# Mutating a minibinder against a Sphingomonas cytidine deaminase

A cysteine set between a proline and a glycine, just where a loop runs into a helix, was the most distinctive residue of this site. The target was cytidine deaminase from an unclassified Sphingomonas, and the binder was a helical minibinder of 73 residues. Every structure and binding outcome described here came from computational prediction, with nothing measured at the bench.

Target sequence: MNDVKPQHLIAEARKAARNAYAPYSGFGVGAAVLLTDGTIVTGANFENASYGLSLCAETVALATISAQGRLRDVAEIGVIGGLIGPDGPQGTTPVSPCGRCRQIINEAAQLGDRDLPIHCGAAEGDAITTYKLSELLPAAFGPKDLL

Starting binder: GTRERVIEILEKAAEKDGSRMEALLERYRNGKFTLRQLKFFAEYYEDESEIMPDYREIAELLQEAIRLIEEAQ

This is the structural model for those sequences.
């Protein structure tokens, strides 16, 4: 199970990315979040005509998780993205979370007391680059600083 | 010209966030670029700069690219 987890999360992220709503950027992202009980929750872009209201795929997934009362249970995250073509996102370059999403992921990571692996894949192909959240957001601000 | 200047700007932006800016640069080189996409990303990186301070430079670069493209029309 652990040997195939990154590839499985990437596959789930790709399924979610087909539903990305990204007419303004043209860049579709999908995310798959593994919970500690083995459940996977997905998200995809949810952009808005007022651009600042746009939500990234990871945010959609984590907001869903929070609404289920499971924000402390986040274990791993997979993300993919690319420019949207006729059949959805495309390209072979791995995609990492944006800064806003790194901060949102950090909220969950601190609540669950885990430095999360984040598997960054591409829309196509087998390339995966894995980071720990602490590598992407060193010296992070979070609940431990306020609560 | 304008094309070469915009390419240089997007190359600099990609040095700071290659995930999205390399994709945008590729679209610009291939003539499939839209000014709307550029404006979306300029606002995106401005907002991102509160968490990722280095992204303010990306926002400024994209604003300059917008200016160059609009002046050339």
């Amino acid at each position: 199970m652990n040997d195939v987890k990154p590839q499985h999360l990437i596959a789930e992220a790709r399924k979610a990315a087909r539903n990305a709503y990204a007419p303004y950027s043209g860049f579709g992202v999908g995310a798959a979040v593994l919970l500690t009980d083995g459940t996977i929750v997905t998200g995809a872009n949810f952009e808005n005509a007022s651009y600042g209201l746009s939500l990234c795929a990871e945010t959609v997934a984590l907001a869903t998780i929070s609404a289920q009362g499971r924000l402390r249970d986040v274990a791993e995250i997979g993300v993919i993205g690319g420019l949207i073509g006729p059949d959805g996102p495309q390209g072979t370059t791995p995609v990492s979370p944006c800064g806003r999403c790194r901060q949102i992921i950090n909220e969950a990571a601190q609540l669950g007391d885990r430095d999360l692996p984040i598997h960054c894949g591409a829309a196509e192909g087998d390339a995966i680059t894995t980071y720990k959240l602490s590598e992407l957001l060193p010296a992070a601000f979070g609940p431990k600083d306020l609560l | 010209g304008t094309r070469e200047r915009v390419i240089e700007i997007l190359e600099k932006a990609a040095e700071k966030d290659g995930s999205r800016m390399e994709a945008l640069l590729e679209r610009y080189r291939n003539g499939k670029f839209t000014l709307r996409q550029l404006k979306f990303f300029a606002e995106y990186y401005e907002d991102e700069s509160e968490i990722m301070p280095d992204y303010r430079e990306i926002a400024e670069l994209l604003q300059e690219a917008i200016r160059l493209i609009e002046e050339a029309q």

That cysteine was the target's Cys98, and the helix after it carried Gly99, Arg100, Arg102 and Gln103. In the starting model, the binder's third helix ran from this region to a patch around the target's Tyr24, Ser25 and Tyr51. Its second helix lay against the target's Phe27, Leu83 and Val95.

A script chose the mutations, all in the binder, and each mutant was compared with the current lead, the best design up to that point.

## Ala23 to Tyr and Glu48 to Lys

The mutant with Tyr23 and Lys48 was a poorer predicted binder than the starting design and could not be placed with confidence. Ala23, in the second helix, had fitted against the target's Phe27 and Leu83, perhaps leaving little room for a ring. Glu48, in the third, had hydrogen-bonded to the backbone of the target's Gly99 and Arg100. Backbone NH groups at the start of a helix attract acceptors, a role lysine cannot fill. Either mutation could have been responsible.

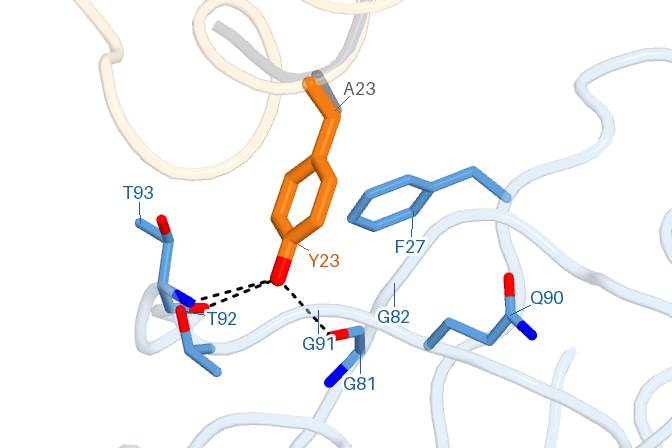
Ala23 to Tyr near the target's Phe27, Gly81 and Gly82, with the old side chain gray, the new one orange and target residues blue. Dashes in these pictures mark polar contacts in a single prediction; the discussion ignores those that don't recur across predictions.

## Arg36 to Leu and Met52 to Ile

Leu36 and Ile52 together were predicted to be neutral, so the lead stood. Leucine rested on the target's Tyr24, which arginine had only grazed, while isoleucine kept methionine's contacts with the target's Gly99 and Arg102. Small losses of packing at the binder's Phe40 and Ile51 may have offset any gain.

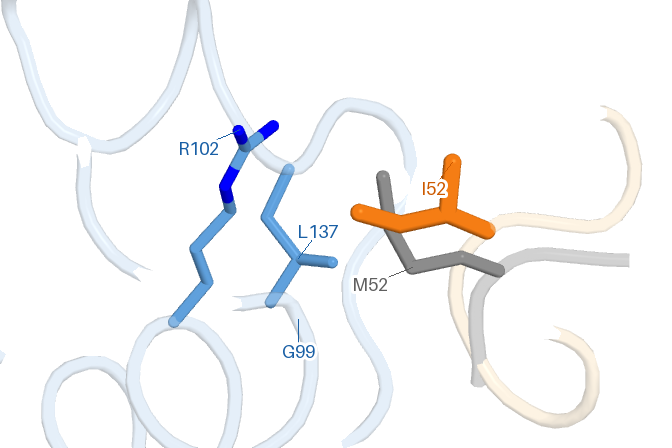
Met52 to Ile beside the target's Gly99, Arg102 and Leu137.

## Arg27 to Asn and Glu43 to Gln

With Asn27 and Gln43, the modelled interaction got stronger, and this mutant became the current lead. Asn27 scarcely reached the target's Leu83, where arginine had packed, and Gln43 lay against the target's Tyr51 as glutamate had. Both mutations removed a charge, but the contacts did not explain the gain.

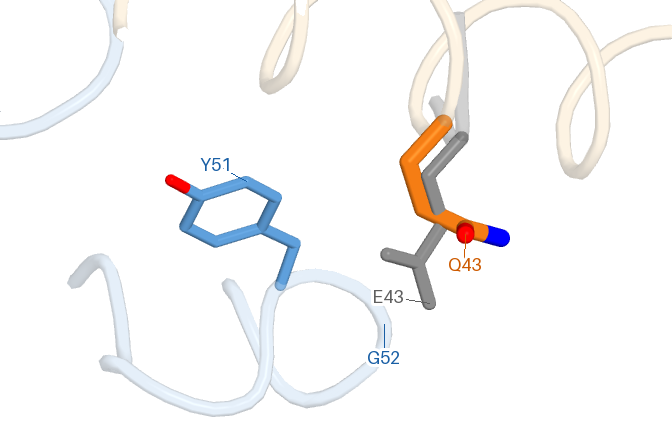
Glu43 to Gln beside the target's Tyr51 and Gly52.

## Tyr44 to Phe and Glu48 to Tyr

Combining Phe44 with Tyr48 was predicted to be strongly deleterious, and no reliable pose emerged. Both original residues had touched the target's Cys98 from the third helix. Position 44 lost only a hydroxyl, whereas position 48 traded a backbone-binding carboxylate for a bulky ring, making it the likelier cause.

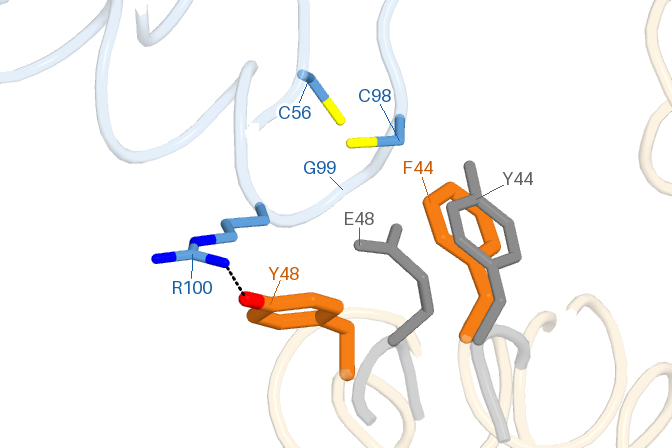
Tyr44 to Phe and Glu48 to Tyr near the target's Cys56, Cys98, Gly99 and Arg100.

## Phe41 to Ala and Glu48 to Gln

The Ala41 and Gln48 mutant came out behind in the prediction. Alanine gave up the phenyl ring's packing on the target's Ser25 and Phe27. Glutamine kept the hydrogen bonds to the backbone of the target's Gly99 and Arg100, though without a charge. The binder's Arg20 and Gln37 also lost their bonds to the target backbone, suggesting a wider loosening.

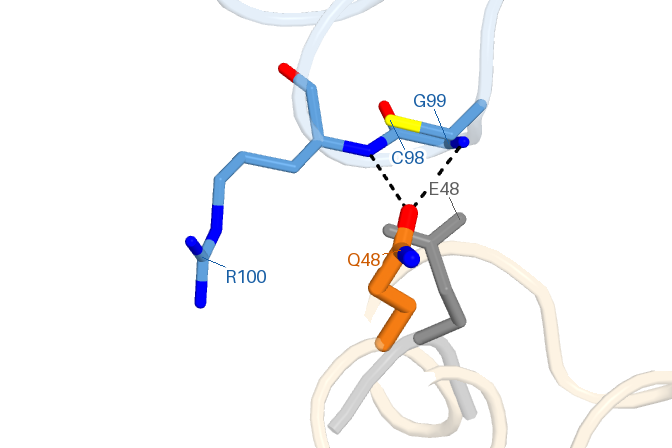
Glu48 to Gln at the target's Cys98, Gly99 and Arg100.

## Ser19 to Tyr and Glu48 to Val

Tyr19 paired with Val48 was predicted to be harmful. In the second helix, Ser19 had touched only the target's Val95, and tyrosine spread onto Phe27, Val29 and the stretch through Cys98. Valine, however, could not make glutamate's hydrogen bonds and hardly met the target. The added packing apparently did not make up for the lost polar anchor.

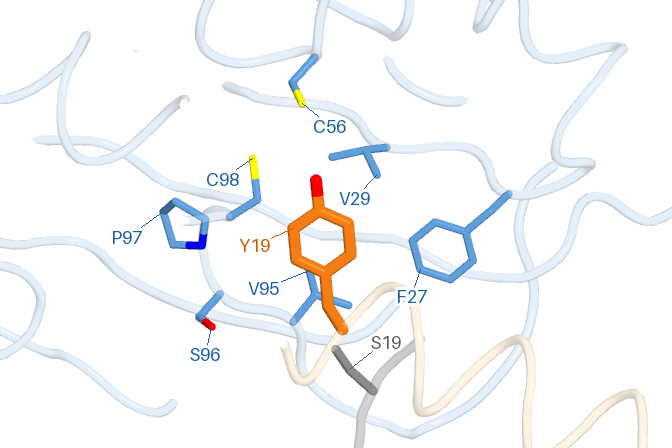
Ser19 to Tyr among the target's Phe27, Val29 and Val95 to Cys98.

## Lys12 to Arg and Phe40 to Tyr

Arg12 and Tyr40 were predicted to be harmless but brought no gain, and were not kept. Position 12, in the first helix, stayed out of the interface. Tyr40 occupied the same patch as phenylalanine, formed by the target's Tyr24, Ser25, Glu47, Tyr51 and Ser54, which seemed to have room for a hydroxyl.

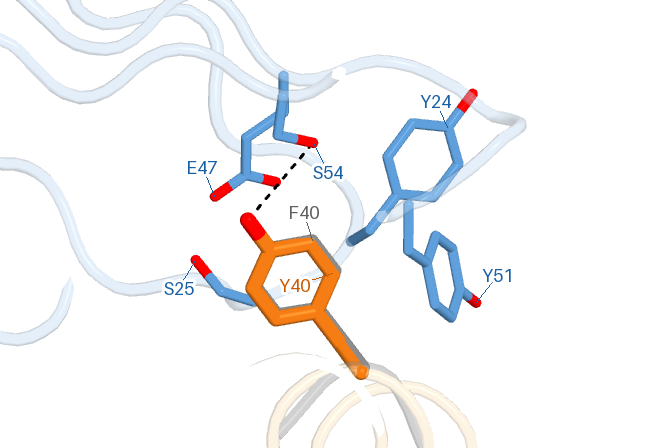
Phe40 to Tyr among the target's Tyr24, Ser25, Glu47, Tyr51 and Ser54.

## Arg20 to Met and Phe40 to Glu

The modelled interaction got much weaker with Met20 and Glu40, leaving the pose uncertain. Arg20 had lain on the target's Phe27 and hydrogen-bonded to the backbone of its Ser96, a bond methionine could not reproduce. Glu40 replaced an aromatic ring with an acid, in a patch that already held the target's Glu47. Lost packing and charge repulsion were both plausible costs.

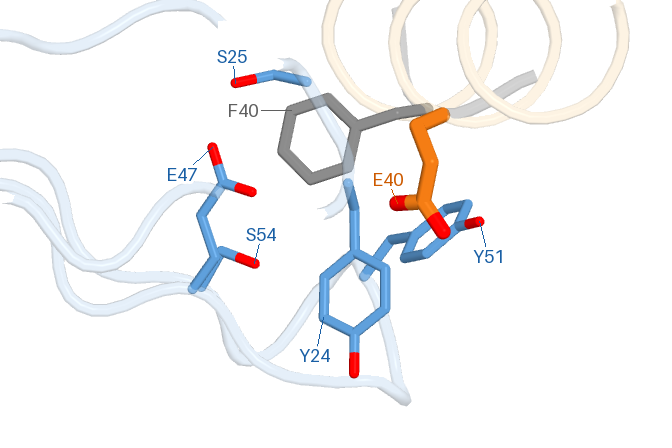
Phe40 to Glu, laid onto the earlier design's pose, near the target's Tyr24, Glu47 and Tyr51.

## Gln37 to Glu and Phe40 to Leu

Glu37 with Leu40 made a far poorer predicted binder, with no dependable placement. Gln37, a helical turn before Phe40, had hydrogen-bonded to the backbone of the target's Ser25, and glutamate lacks its amide donor. Leucine remained hydrophobic but offered no flat face to the target's Tyr24 and Tyr51, so greasiness alone may have been insufficient.

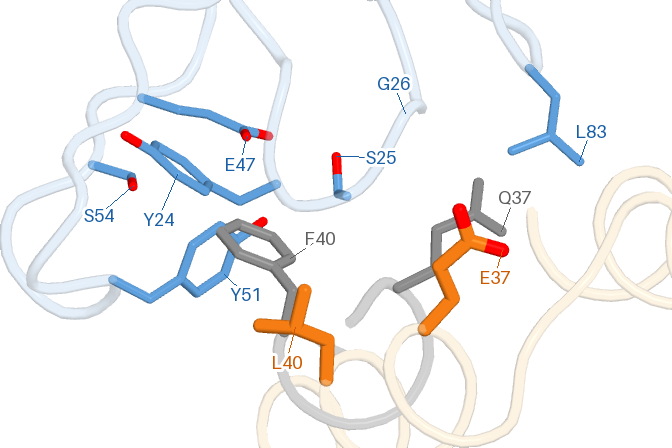
Gln37 to Glu and Phe40 to Leu near the target's Tyr24, Ser25 and Tyr51.

## Gln37 to Arg and Phe40 to Ser

Arg37 and Ser40 fell far behind the current lead in the prediction, and the model settled on no convincing complex. Arginine could donate hydrogen bonds but brought extra length and charge toward the target's Ser25. Serine was probably too small to fill the space left by Phe40. The two effects could not be separated.

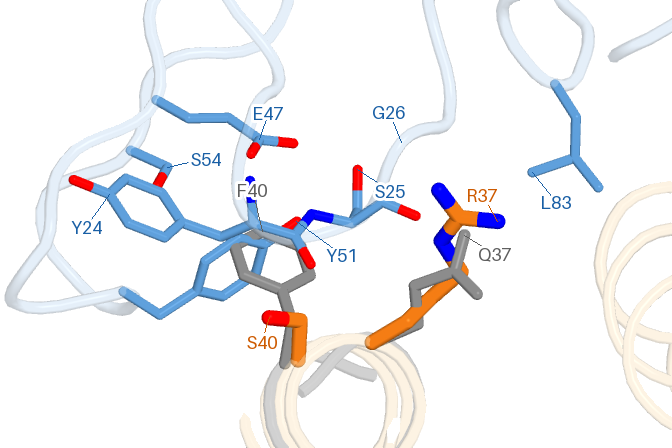
Gln37 to Arg and Phe40 to Ser near the target's Tyr24, Ser25 and Tyr51.

## Glu48 to Asn and Arg56 to Gln

Asn48 with Gln56 was predicted to be neutral and was not carried forward. Position 56, in the fourth helix, made no lasting contact, but the pose shifted. Asn48 now hydrogen-bonded to the target's Arg100 and Gly52 backbone, while the binder's Asp17 took over the bond to the target's Gly99. The binder's Ser19 gained a bond too, and its Ala23, Phe41 and Tyr44 lost packing. The rearrangement may have compensated for the missing glutamate.

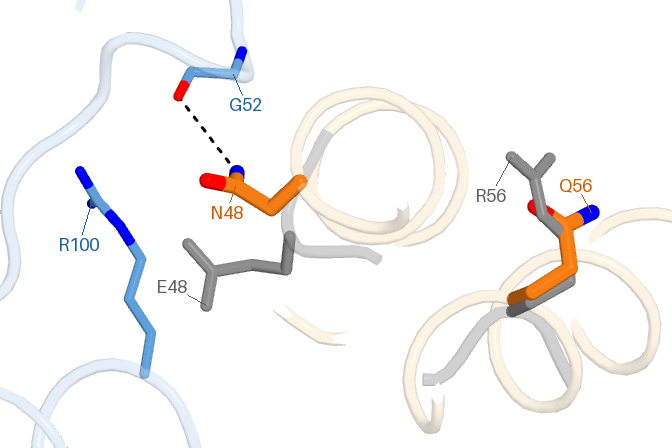
Glu48 to Asn with Arg56 to Gln, the old binder laid onto the new pose, with the target's Gly52 and Arg100.

## Gln37 to Glu and Glu48 to Ile

Together, Glu37 and Ile48 were predicted to be very harmful, and the binder's position became unreliable. The mutations altered both ends of the third helix's contact surface, removing the amide that bonded to the target's Ser25 and the carboxylate that bonded to its Gly99 and Arg100. Like valine, isoleucine had no polar group to offer that backbone.

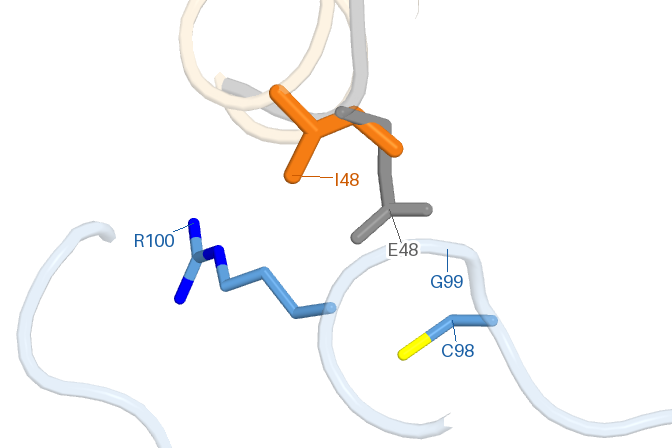
Glu48 to Ile, laid onto the earlier design's pose, at the target's Cys98, Gly99 and Arg100.

## Arg36 to Met and Glu48 to Asp

The mutant carrying Met36 and Asp48 came out ahead in the prediction and became the current lead. Met36 packed on the target's Tyr24, as arginine had in the previous lead. Asp48 kept glutamate's contacts, including the bonds to the backbone of the target's Gly99 and Arg100. A shorter acid has less flexibility to lose on binding, which may have helped, but the unchanged contacts singled out neither mutation.

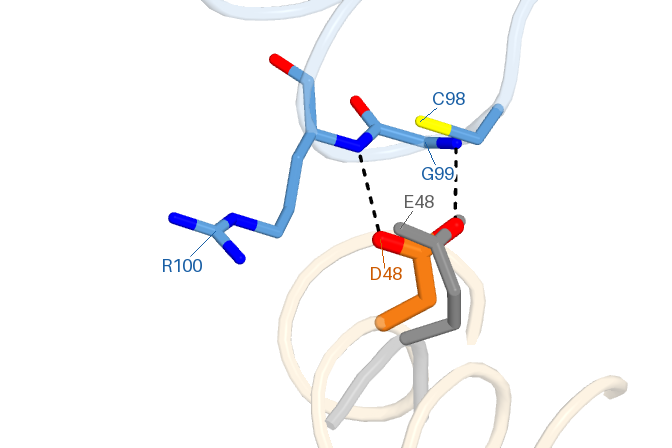
Glu48 to Asp at the target's Cys98, Gly99 and Arg100.

## Asp47 to Glu and Met52 to Leu

Glu47 and Leu52 were predicted to be beneficial, and both were kept. In the preceding lead, the binder's Asp47 had only brushed the target's Gly52, whereas the longer glutamate formed a salt bridge with the target's Arg100. Leu52, in the loop after the third helix, preserved the packing on the target's Gly99 and Arg102. The salt bridge was the more visible explanation, though it was not tested alone.

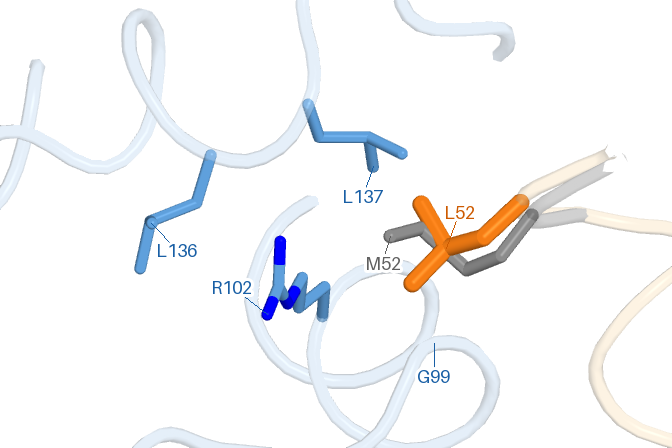
Met52 to Leu beside the target's Gly99, Arg102, Leu136 and Leu137.

## Phe40 to Tyr and Phe41 to Asp

With Tyr40 and Asp41, the modelled interaction got far weaker. Tyr40 retained most of its packing and added hydrogen bonds to the target's Ser54 and Asn48 backbone. Asp41 lost the target's Phe27 and barely reached its Ser25, and the binder's Arg20 lost its backbone bond. Since Tyr40 had been tolerated earlier, replacing the ring at 41 with an acid was the probable cause.

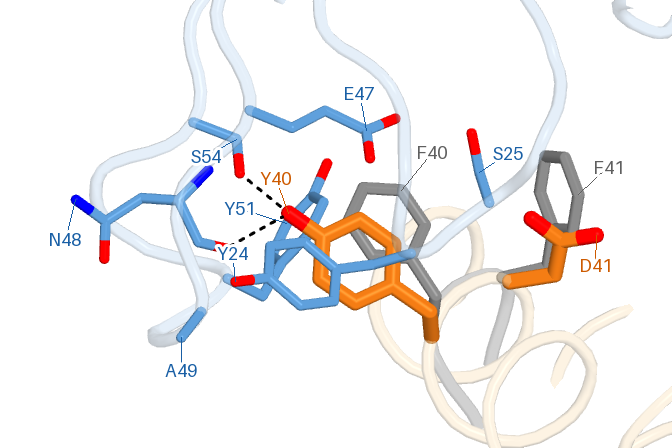
Phe40 to Tyr and Phe41 to Asp near the target's Tyr24, Ser25, Asn48 and Ser54.

## Gln43 to Ser and Leu52 to Asn

Ser43 plus Asn52 gave a much poorer predicted binder. Serine still touched the target's Tyr51, but asparagine left the target's Gly99 and Arg102, and the neighboring binder residue Ile51 lost its hold on the target's Gly99 and Gln103. Methionine, isoleucine and leucine had all packed from position 52, suggesting that it needed a hydrophobic side chain.

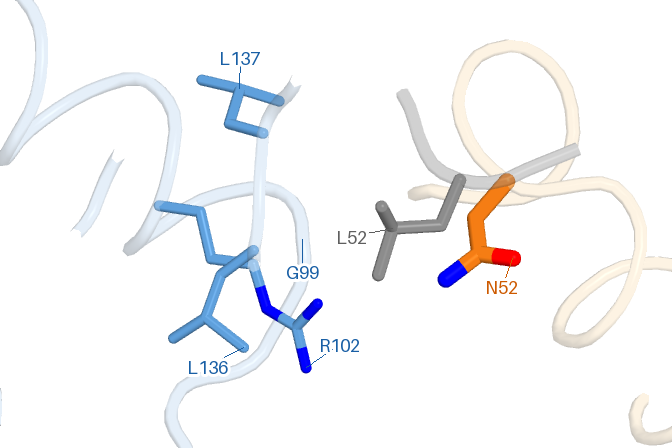
Leu52 to Asn near the target's Gly99, Arg102, Leu136 and Leu137.

## Gln37 to Asn and Asp48 to Glu

Introducing Asn37 while restoring Glu48 was predicted to be deleterious. Asn37 stayed against the target's Ser25 and bonded to its Tyr24 backbone. Glu48 made the same contacts as aspartate, but the binder's Ile51 and Leu52 lost the target's Gln103 and Arg102, respectively. The longer acid may have displaced this end of the helix, although Asn37 could also have contributed.

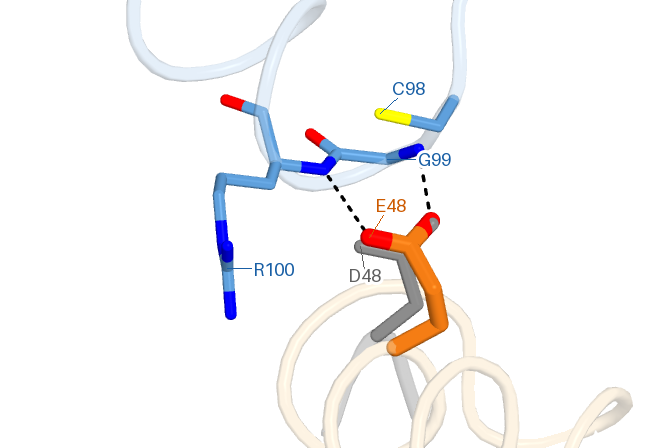
Asp48 to Glu at the target's Cys98, Gly99 and Arg100.

## Tyr44 to Trp and Tyr55 to Asp

Trp44 with Asp55 was predicted to be helpful, and the mutant took over as lead. Tyr44 had packed only on the target's Cys98. The larger indole also reached the target's Ser54, Cys56 and Arg100, and the residue's backbone hydrogen-bonded to that arginine. The binder's Asp48 traded its Cys98 contact for packing and a salt bridge with the same arginine. Position 55 went from grazing the target's Arg102 to no steady contact, so tryptophan probably drove the gain, though Asp55 may have shared in it.

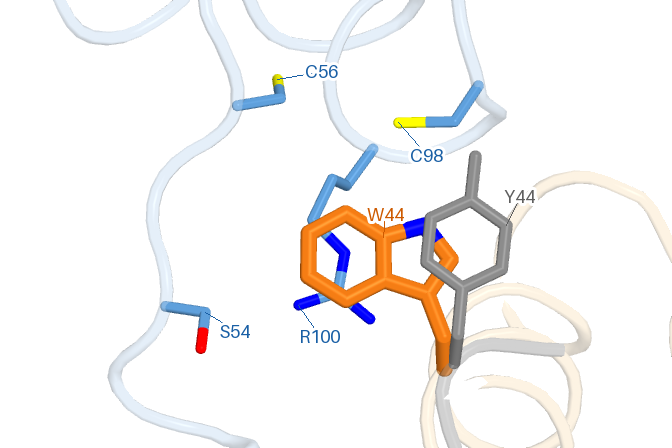
Tyr44 to Trp among the target's Ser54, Cys56, Cys98 and Arg100.

## The resulting design

That mutant was the best overall, a far better predicted binder than the starting design, with a confidently modelled interface. It carried Asn27, Met36, Gln43, Trp44, Glu47, Asp48, Leu52 and Asp55.

Final binder: GTRERVIEILEKAAEKDGSRMEALLENYRNGKFTLMQLKFFAQWYEEDSEILPDDREIAELLQEAIRLIEEAQ

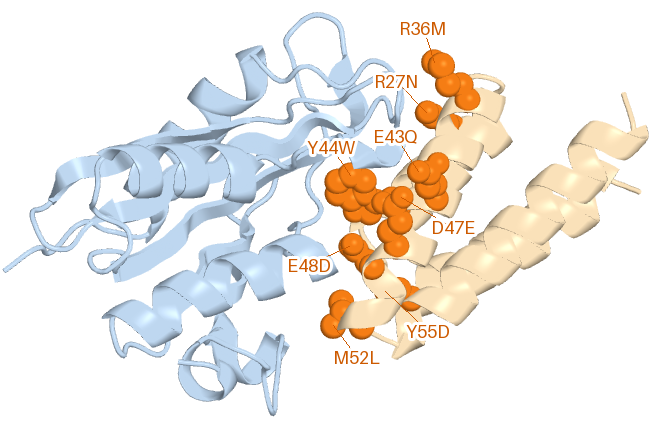
The whole final complex, with the target pale blue, the binder pale orange and side chains that differ from the start as orange spheres.

## What the target wanted from a binder

The predictions favored an interface carried mainly by the third helix, though paired mutations left each position's share inferred. At one end, they favored a short acid at binder position 48 for the backbone of the target's Gly99 and Arg100, glutamate at 47 to reach the Arg100 side chain, and tryptophan at 44 against the target's Cys56 and Cys98. Hydrophobic residues at binder positions 51 and 52 covered the adjoining target helix.

At the other end, they favored phenylalanine or tyrosine at 40 between the target's Tyr24 and Tyr51, phenylalanine at 41 against its Ser25 and Phe27, and glutamine at 37. The best design also kept Arg20 and the small Ala23 against the target's Phe27.

The predictions argued against removing the ring at 40 or 41, putting a charge at 37, placing a small polar residue at 52, or giving 48 a hydrophobic, aromatic or positive side chain. Extra contacts elsewhere did not rescue the mutants that gave up the ring at 41 or put valine at 48.